User: The target is the Cupin 2 conserved barrel domain-containing protein from an Actinomycetes bacterium. The binder is an antibody Fv, and residues are numbered sequentially along each chain.
Target sequence: MSDKYELISNNAVPKFLEPENALELKTLLNSANSAGAVSVTEVEISGEHRKLRTNSILRTYYLVSGNLEFEVDGETGIFLNPGDLLTLKQGCEYSLKGNAKYLVMNTPAFKDGDDTYLM
Starting design, VH then VL: VH: QVQLVQSGGEVKKPGASVKVSCKASGYNFTYDAMSWVRQAPGQGLEWMGWILPHSGRIKYAQKVQGRVSMTIDTHTSTANMELRSLRSDDTAVYYCAKGSDPYDDSGDPYYMDVWGQGTTVTVSS VL: DVVMTQSPLSLPVTLGQPASISCRSSQSLLYKDDINLLSWFQQRPGQSPRRLIYKASTRDSGVPDRFSGSGSGTDFTLKISRVEAEDVGVYYCMQRVTASYTFGGGTKVEIK

In silico complex, binder last:
Amino acid sequence: MSDKYELISNNAVPKFLEPENALELKTLLNSANSAGAVSVTEVEISGEHRKLRTNSILRTYYLVSGNLEFEVDGETGIFLNPGDLLTLKQGCEYSLKGNAKYLVMNTPAFKDGDDTYLM
Amino acid sequence: QVQLVQSGGEVKKPGASVKVSCKASGYNFTYDAMSWVRQAPGQGLEWMGWILPHSGRIKYAQKVQGRVSMTIDTHTSTANMELRSLRSDDTAVYYCAKGSDPYDDSGDPYYMDVWGQGTTVTVSS
Amino acid sequence: DVVMTQSPLSLPVTLGQPASISCRSSQSLLYKDDINLLSWFQQRPGQSPRRLIYKASTRDSGVPDRFSGSGSGTDFTLKISRVEAEDVGVYYCMQRVTASYTFGGGTKVEIK
């Protein structure tokens, strides 16, 4: 096993159910396996995610498939097509909804306190 | 084979802090959620929160938000719960409980399928 | 918060007879119109709680088949087909559909 690379097999990553935000998710990179640099979470959403403020320095959404709509700082109608990427800077208040698979990435890696729920 | 062994009981004064530890064995500590539940004398069960070691996600019950910290030490397979600014109504038995293996056909790793033996915390003046 | 209401609060039963415990939630516990995020726990006197049932009706490994769970949405029932002496204790339901988990108040089963 080389310490210069690591293959994360998706099927080996456990699925986490978060029904309060309509999510099923797999954390592919976390603080431990990225040395704190980035977290990467594969998410399936089927409904509406509660409104929150991101406290992460940079949060990035990449749409893999399906339909996904954001409301960011009161602006509605932000629709992603598959292959689109949306970045949210620290302090953005937002919600999202749809039937989609996406990646969400935090730089640096997700830690407790990076999500502040507003409802 | 799966076991959760908790630290011993404690007597504390109001305003102090308590740390309850929970040592896990017999399963992969990294993936299953660890929940904390307390039970005041003669009362029912009250959920305090959970920590998911793999993602680093934590949820705290609103009643204890701001006074509680939950941590995981994967090196020692130990979960810790610290409750600060203790009040007399924090007197309770504190339990750790692990979730189901997420690869089981449950679909929900937060079901508390194995519980520790409990740790009695008494807060008295 | 989701309120979980159990009845009865106390349930004296004769050995060998059936027992039935009700749990009602203030909102639906159905996830994706498919899975009820409802569990049942048993706490024998002086012991830690033990999970009996998850997903409303699935028995945990090692739980005797005299225990069964049923119901959907907001109304749930735990049944013991023939109560044994070892079934004495307090039974709790719990929901996990919201960010804050909540337990029912408990039902004490005792031999009369």
């Amino acid at each position: 096993m080389s310490d210069k690379y690591e293959l994360i097999s998706n099927n080996a990553v456990p699925k986490f159910l978060e029904p309060e935000n309509a999510l099923e998710l797999k954390t592919l990179l976390n603080s431990a396996n990225s040395a704190g640099a980035v977290s990467v979470t594969e998410v399936e959403i089927s409904g509406e995610h509660r409104k929150l403020r991101t406290n992460s320095i940079l949060r990035t959404y990449y749409l893999v498939s399906g339909n996904l709509e954001f409301e960011v700082d009161g602006e509605t109608g932000i629709f992603l097509n598959p292959g689109d990427l949306l970045t949210l800077k620290q302090g953005c208040e937002y919600s999202l909804k749809g039937n989609a698979k996406y990646l969400v990435m935090n730089t640096p890696a997700f830690k407790d306190g990076d999500d502040t729920y507003l409802m | 084979q799966v076991q959760l062994v908790q630290s011993g009981g404690e007597v504390k004064k109001p305003g102090a802090s308590v740390k309850v530890s929970c040592k896990a064995s017999g399963y992969n500590f990294t993936y299953d959620a660890m929940s904390w539940v307390r039970q005041a004398p003669g009362q029912g069960l009250e959920w305090m929160g959970w920590i998911l070691p793999h993602s680093g996600r934590i949820k705290y019950a609103q009643k204890v938000q701001g006074r509680v910290s939950m941590t995981i030490d994967t090196h020692t397979s130990t979960a810790n719960m610290e409750l600060r600014s203790l009040r007399s109504d924090d007197t309770a038995v504190y339990y750790c409980a692990k979730g189901s293996d997420p690869y089981d056909d449950s679909g929900d790793p937060y079901y508390m399928d194995v519980w520790g033996q409990g740790t009695t915390v008494t807060v008295s003046s | 918060d989701v309120v979980m209401t159990q009845s009865p609060l106390s349930l004296p039963v004769t050995l060998g007879q059936p027992a039935s415990i009700s749990c009602r939630s203030s909102q639906s516990l159905l996830y994706k119109d498919d899975i009820n995020l409802l569990s049942w726990f048993q706490q024998r006197p002086g012991q830690s709680p033990r999970r009996l049932i998850y997903k409303a009706s699935t028995r945990d490994s090692g739980v005797p088949d005299r225990f069964s769970g049923s119901g959907s949405g907001t109304d749930f029932t735990l049944k013991i087909s023939r109560v044994e002496a070892e079934d004495v204790g307090v039974y709790y339901c719990m929901q996990r559909v919201t960010a804050s988990y909540t337990f029912g108040g408990g039902t004490k089963v005792e031999i009369k």
How does this design sit on the target?

Advisor: Both chains share the surface. VH Trp50 and Leu52 cover target Phe16, while VH Tyr31 and Tyr103 lie against Pro14. The VH His54 side chain hydrogen-bonds to the backbone of target Thr27, and VH Arg57 forms a salt bridge with Glu18. On the other side, VL Tyr31 and Leu37 rest on target Leu17 and Pro19, VL Lys32 pairs with Glu24, and the VL Arg96 side chain hydrogen-bonds to the backbone of Leu17. Binding effects here are predictions scored on modelled interfaces, and neither structures nor outcomes are measured. This design is the first reference.

User: Describe the predicted binding consequence of VH Asp105Ser, in CDR-H3.

Advisor: None. The candidate is predicted to bind about as well as the reference, which stays unchanged. Asp105 has no steady target contact in this model, and neither does Ser105. Removing the negative charge probably costs little because the charge has no modelled partner here.

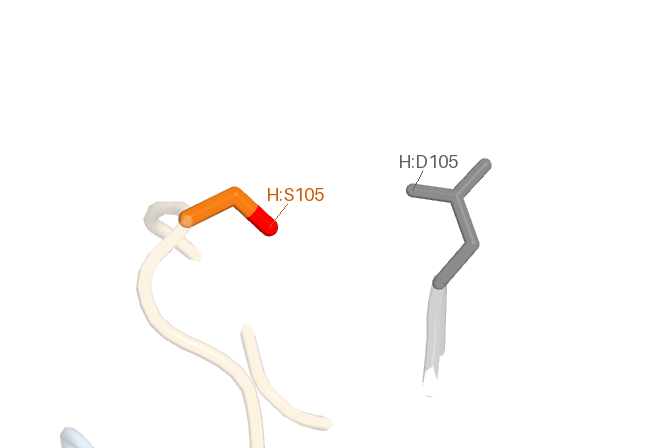
VH Asp105Ser, with the old side chain in gray and the new one in orange; no target residue, which would be blue, is close enough to be drawn. Only one of the repeated predictions is pictured each time, with dashes for its possible hydrogen bonds; the text counts only contacts that most of the models share.

User: Does VL Arg96Val, in CDR-L3, strengthen the predicted hold on the target?

Advisor: No, predicted binding gets far weaker, so the reference keeps Arg96. That arginine's side chain hydrogen-bonds to the backbone of target Leu17. Valine has no polar side-chain group to replace the bond, which may be why the model finds no placement it can trust for this candidate.

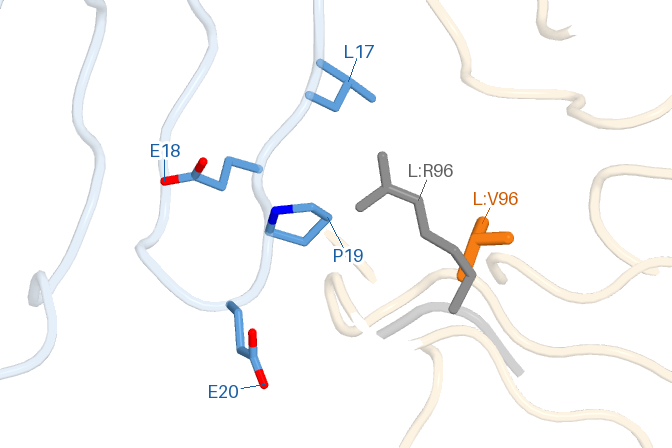
VL Arg96Val beside target Leu17, Glu18, Pro19 and Glu20.

User: Label VL Tyr31His, in CDR-L1, as gain, loss or neutral for predicted binding.

Advisor: Loss, and a large one; Tyr31 stays in the reference. The tyrosine lies against target Leu17 and Pro19 and also hydrogen-bonds to Glu24. Histidine keeps an aromatic ring, but a smaller and more polar one, which probably suits the nonpolar part of this patch less well. The candidate's modelled pose is not reliable enough to read new contacts from.

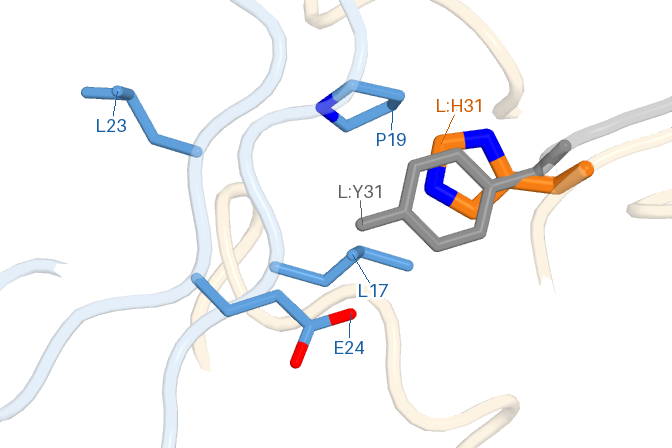
VL Tyr31His laid onto the earlier design's pose, near target Leu17, Pro19, Leu23 and Glu24.

User: Is predicted binding diminished by VH Leu52Tyr, in CDR-H2?

Advisor: No, it is enhanced, and this candidate becomes the new reference, carrying Tyr52 forward. Leu52 rests on target Phe16, and Tyr52 does the same. The larger aromatic side chain probably makes a better partner for the phenylalanine. The gain comes even though VH Ser55 gives up its contact with Thr27.

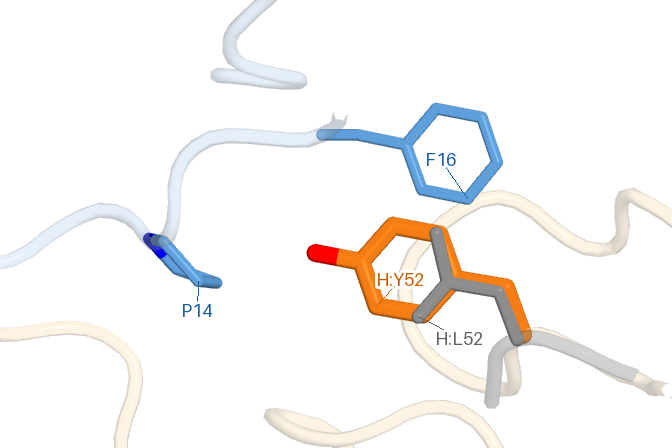
VH Leu52Tyr beside target Pro14 and Phe16.

User: Does the candidate joining VH Tyr31Lys, in CDR-H1, with VH Arg57Met, in CDR-H2, bind less well than the reference by prediction?

Advisor: Yes, less well, so neither mutation is kept. Lys31 still lies against target Pro14, as Tyr31 does. Arg57 forms salt bridges with Glu18 and Asp115 in the reference and also touches Phe110; Met57 instead rests on Phe16 and Phe110. VH Ser55 regains its contact with Thr27. Losing the positive charge opposite two acids is a plausible cause, but the pair cannot be separated.

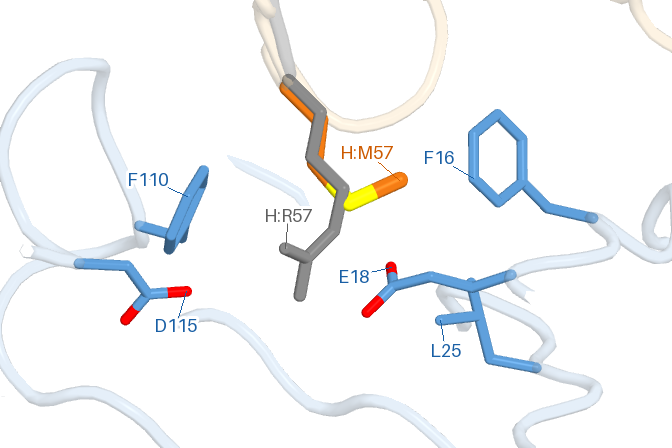
VH Arg57Met, from the candidate that also carries Tyr31Lys, near target Phe16, Glu18, Leu25, Phe110 and Asp115.

User: What is the predicted consequence of VL Lys32Arg, in CDR-L1?

Advisor: None. The candidate comes out about level with the reference, which keeps Lys32. Both side chains form a salt bridge with target Glu24. Arg32 also reaches Ser46, and VH Tyr103 picks up a contact with Leu17, yet neither addition brings a predicted gain. The shared positive charge is probably what counts here.

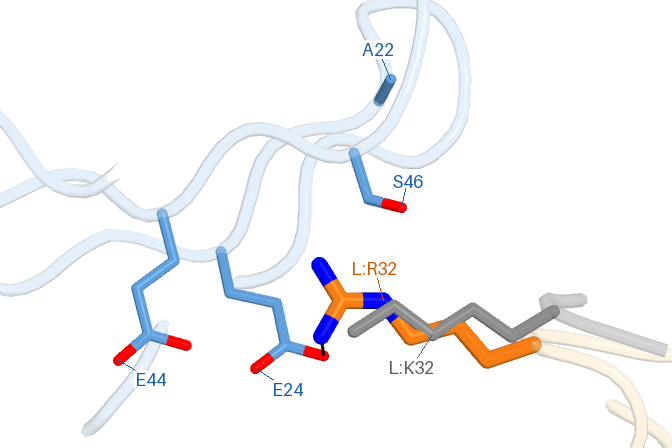
VL Lys32Arg near target Ala22, Glu24, Glu44 and Ser46.

User: Does VL Leu37Arg, also in CDR-L1, strengthen predicted binding?

Advisor: No, it weakens it severely, and Leu37 remains in the reference. The leucine sits against target Leu17 and Pro19, both nonpolar. Placing a charged side chain there probably sacrifices a good hydrophobic match. The model gives no dependable pose for the candidate, so Arg37's own contacts stay unknown.

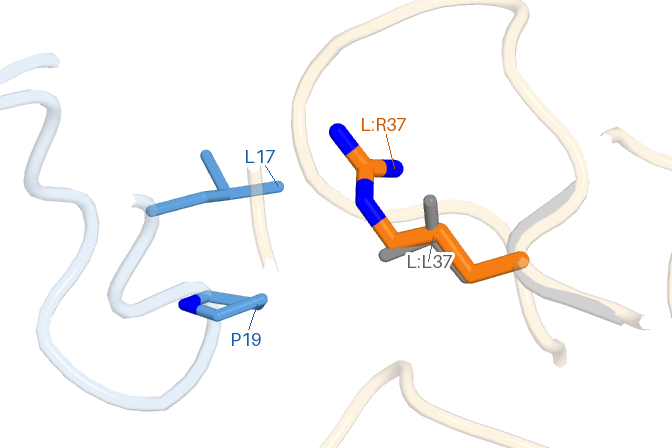
VL Leu37Arg laid onto the earlier design's pose, near target Leu17 and Pro19.

User: Gain, loss or neutral: how is VL Tyr31Gly predicted to affect binding?

Advisor: Loss, again a large one, leaving the reference with Tyr31. In the reference this tyrosine touches target Leu17, Pro19 and Glu24 and hydrogen-bonds to Glu24. Glycine has no side chain with which to do any of that, a likely reason for the drop. Here too, the modelled placement is untrustworthy.

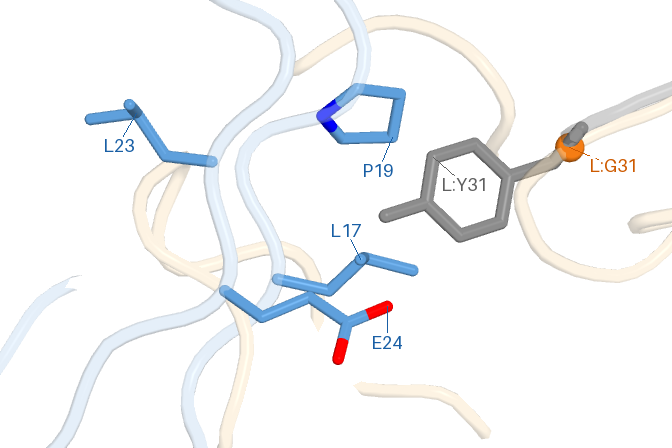
VL Tyr31Gly laid onto the earlier design's pose, near target Leu17, Pro19, Leu23 and Glu24.

User: Is predicted binding diminished when VH Tyr52Phe and VH Arg57Leu, both in CDR-H2, are combined?

Advisor: Yes, greatly diminished, and the reference retains Tyr52 and Arg57. Tyr52 covers target Phe16, while Arg57 pairs with Glu18 and Asp115 and touches Phe110. Phenylalanine keeps the ring but drops the hydroxyl; leucine cannot form the salt bridges. The lost charge may well contribute, but the two effects are not isolated, and no reliable pose shows what replaces the old contacts.

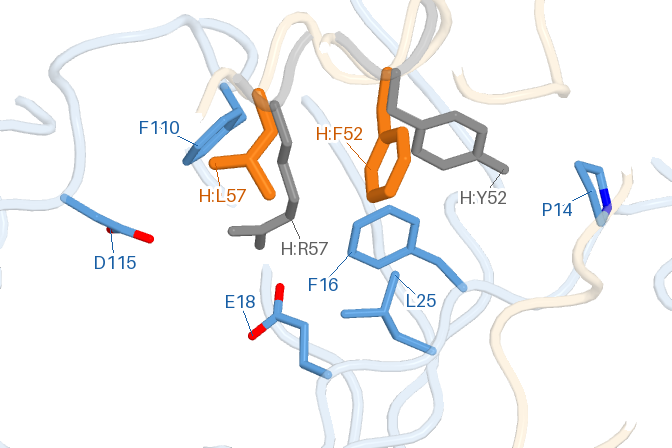
VH Tyr52Phe and Arg57Leu laid onto the earlier design's pose, near target Pro14, Phe16, Glu18, Leu25, Phe110 and Asp115.

User: Does VL Tyr31Lys bind the target less well than the reference, by prediction?

Advisor: Yes, much less well, so Tyr31 stays. Lysine could in principle offer a positive charge to target Glu24, but it lacks the aromatic ring that rests on Leu17 and Pro19. Charge alone probably does not make up for that lost surface. The model does not settle on a credible pose.

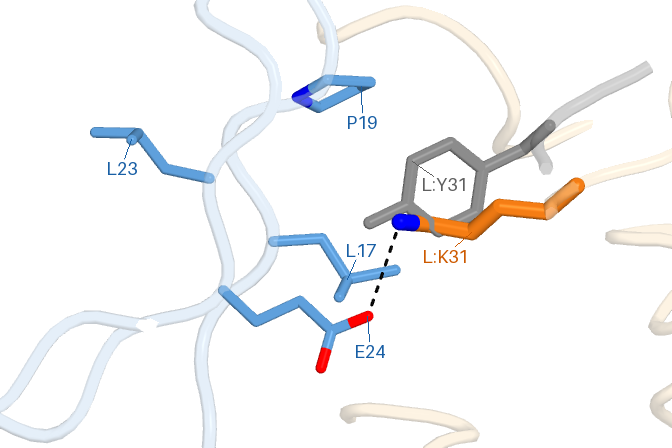
VL Tyr31Lys near target Leu17, Pro19, Leu23 and Glu24.

User: What do VH Trp50Ile, in CDR-H2, and VL Arg96Trp, in CDR-L3, do together to predicted binding?

Advisor: Decline. The reference keeps Trp50 and Arg96. Trp50 lies on target Phe16, whereas Ile50 has no steady contact. Arg96 loses its hydrogen bond to the Leu17 backbone, and Trp96 only grazes Pro19. Elsewhere, VH Arg57 loses its salt bridge with Glu18 and VL Leu37 its contact with Pro19, while VH Lys59 gains a salt bridge with Glu20 and VH Ser55 touches Thr27. The lost aromatic contact and hydrogen bond may both matter, but their shares are unknown.

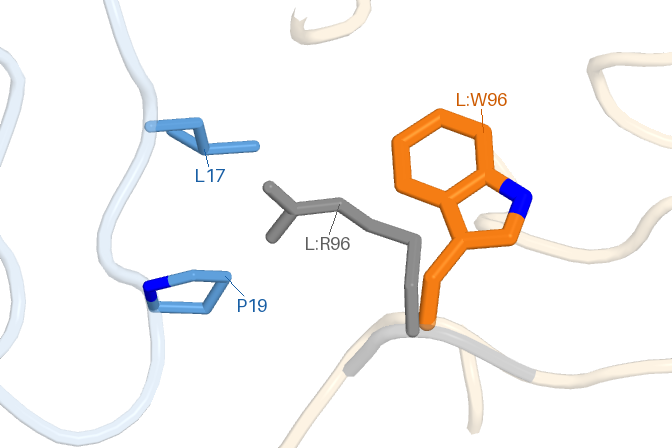
VL Arg96Trp, from the candidate that also carries VH Trp50Ile, near target Leu17 and Pro19.

User: Does VH Pro109Tyr, in CDR-H3, strengthen predicted binding?

Advisor: Yes, it strengthens it, and Tyr109 joins Tyr52 in the new reference. The contacts do not explain why: Pro109 merely brushes target Lys15 and Leu17 in the previous reference, and Tyr109 has no steady contact in this candidate's model.

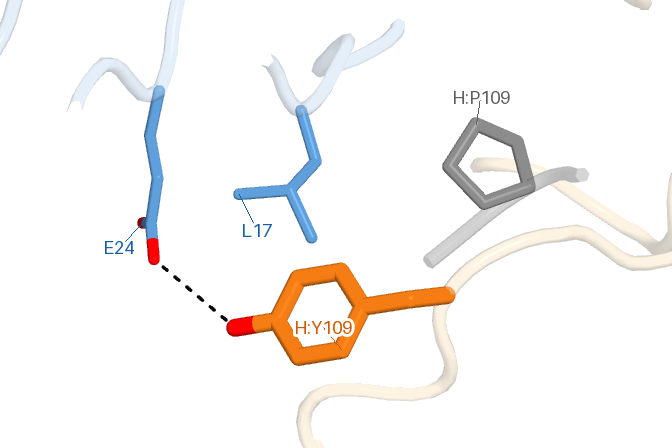
VH Pro109Tyr, with the old binder laid onto the new pose, near target Leu17 and Glu24.

User: Label the pairing of VH Tyr52Gln with VH Gly56Ala, both in CDR-H2, as gain, loss or neutral for predicted binding.

Advisor: Loss, so Tyr52 and Gly56 stay in the reference. Gln52 still touches target Phe16, but it is polar and not aromatic, so it probably matches the phenylalanine less well. Position 56 makes only glancing contacts either way, around Phe110 and Asp112, with Lys111 added for alanine. In VL, Thr98 loses its contact with Glu20, and Ala99 trades a backbone hydrogen bond to Glu20 for simple packing. The pair leaves the blame undivided.

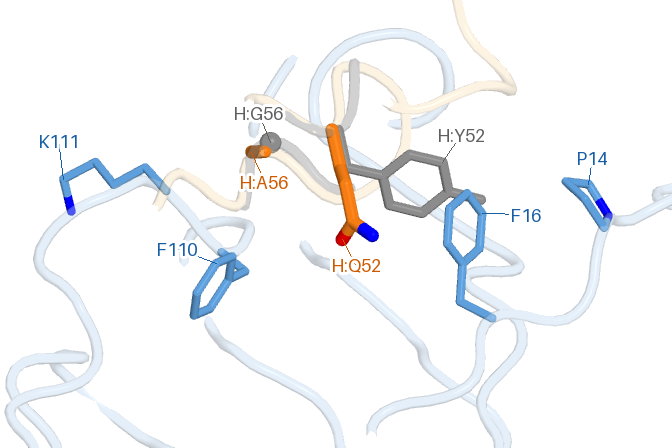
VH Tyr52Gln and Gly56Ala near target Pro14, Phe16, Phe110 and Lys111.

User: Is predicted binding diminished by VH His54Asn, in CDR-H2, together with VH Gly99Asp, in CDR-H3?

Advisor: No, it is enhanced, and both mutations enter the new reference. Asn54 keeps the side-chain hydrogen bond to the Thr27 backbone and its own backbone's bond to Asn30, giving up only His54's packing on Thr27. Asp99 has no steady contact. Nearby, VH Tyr31 gains Val13, and VH Asp101 gains Lys15 and Phe16. Some VL contacts with Leu17 and Glu20 disappear. Asp101's negative charge near Lys15 may help, but neither mutation can claim the gain alone.

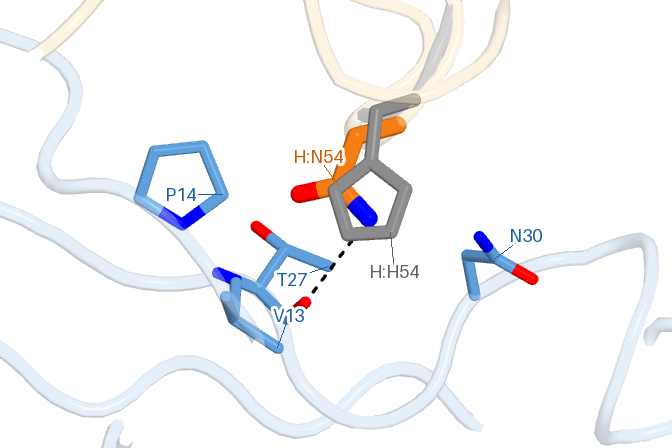
VH His54Asn, from the candidate that also carries Gly99Asp, near target Val13, Pro14, Thr27 and Asn30.

User: Does VH Asn54Arg bind less well than the reference, by prediction?

Advisor: Yes, less well, so Asn54 is retained. Arg54 keeps both hydrogen bonds and adds contacts with target Pro14 and Thr27. However, VH Tyr31 loses Val13, and VH Asp101 loses Lys15 and Phe16. The bulkier side chain may disturb these neighbours, making its extra contacts a poor trade.

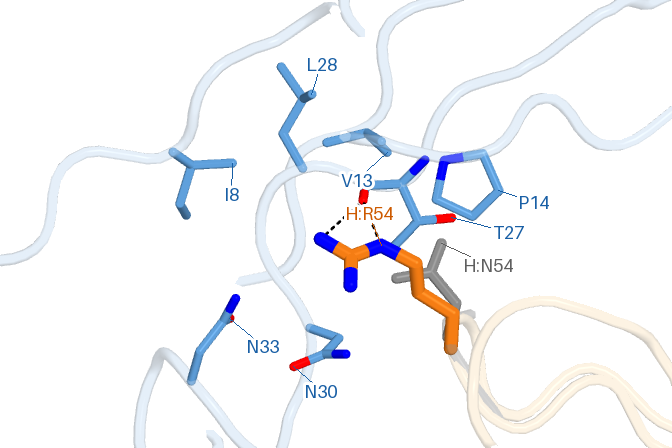
VH Asn54Arg near target Ile8, Val13, Pro14, Thr27, Leu28, Asn30 and Asn33.

User: Which design ends up as the overall best?

Advisor: The reference with VH Leu52Tyr, His54Asn, Gly99Asp and Pro109Tyr, and an unchanged VL. It is predicted to bind far better than the starting design, though real binding remains unknown.
Final design, VH then VL: VH: QVQLVQSGGEVKKPGASVKVSCKASGYNFTYDAMSWVRQAPGQGLEWMGWIYPNSGRIKYAQKVQGRVSMTIDTHTSTANMELRSLRSDDTAVYYCAKDSDPYDDSGDYYYMDVWGQGTTVTVSS VL: DVVMTQSPLSLPVTLGQPASISCRSSQSLLYKDDINLLSWFQQRPGQSPRRLIYKASTRDSGVPDRFSGSGSGTDFTLKISRVEAEDVGVYYCMQRVTASYTFGGGTKVEIK

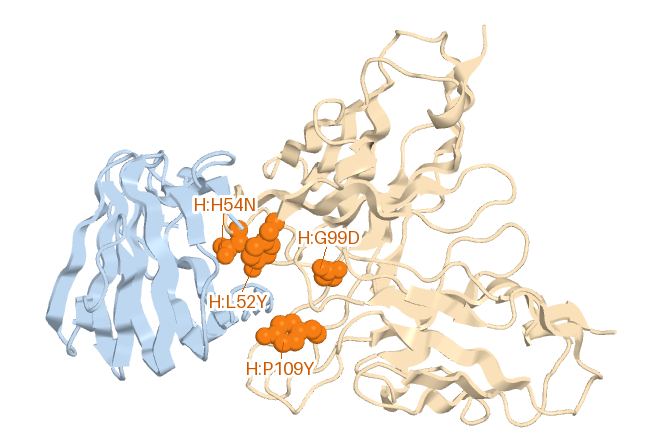
The whole final complex, with the target in pale blue, the binder in pale orange, and the side chains that differ from the start as orange spheres.

User: So what does this target want from a binder?

Advisor: The predictions favor an aromatic cover over target Phe16, with tyrosine at VH 52 better than leucine. Glutamine and phenylalanine there fall short only in paired candidates, so those verdicts are less certain, as is the case for keeping VH Trp50. VH Arg57 faces Glu18 and Asp115, and both candidates that replace it with an uncharged residue do worse, though each carries a second mutation.

Against Leu17, Pro19 and Glu24, VL 31 favors tyrosine over histidine, glycine or lysine. VL 37 needs a nonpolar side chain such as leucine, not arginine. VL 32 needs a positive charge, and lysine or arginine serves equally. VL 96 favors arginine, which can hydrogen-bond to the Leu17 backbone; valine is strongly disfavored.

At VH 54, compact asparagine is favored over arginine, while its advantage over histidine is tied up with Gly99Asp. Tyrosine at VH 109 is favored without a clear contact reason, although the final model does place it against Leu17. VH Asp105 looks replaceable in the starting design, but in the final model it forms a salt bridge with Lys15, so that early neutral result may no longer hold. Above all, avoid putting charge on the nonpolar patch, removing the arginines that face acids or backbone, or counting new contacts without checking which old ones they cost.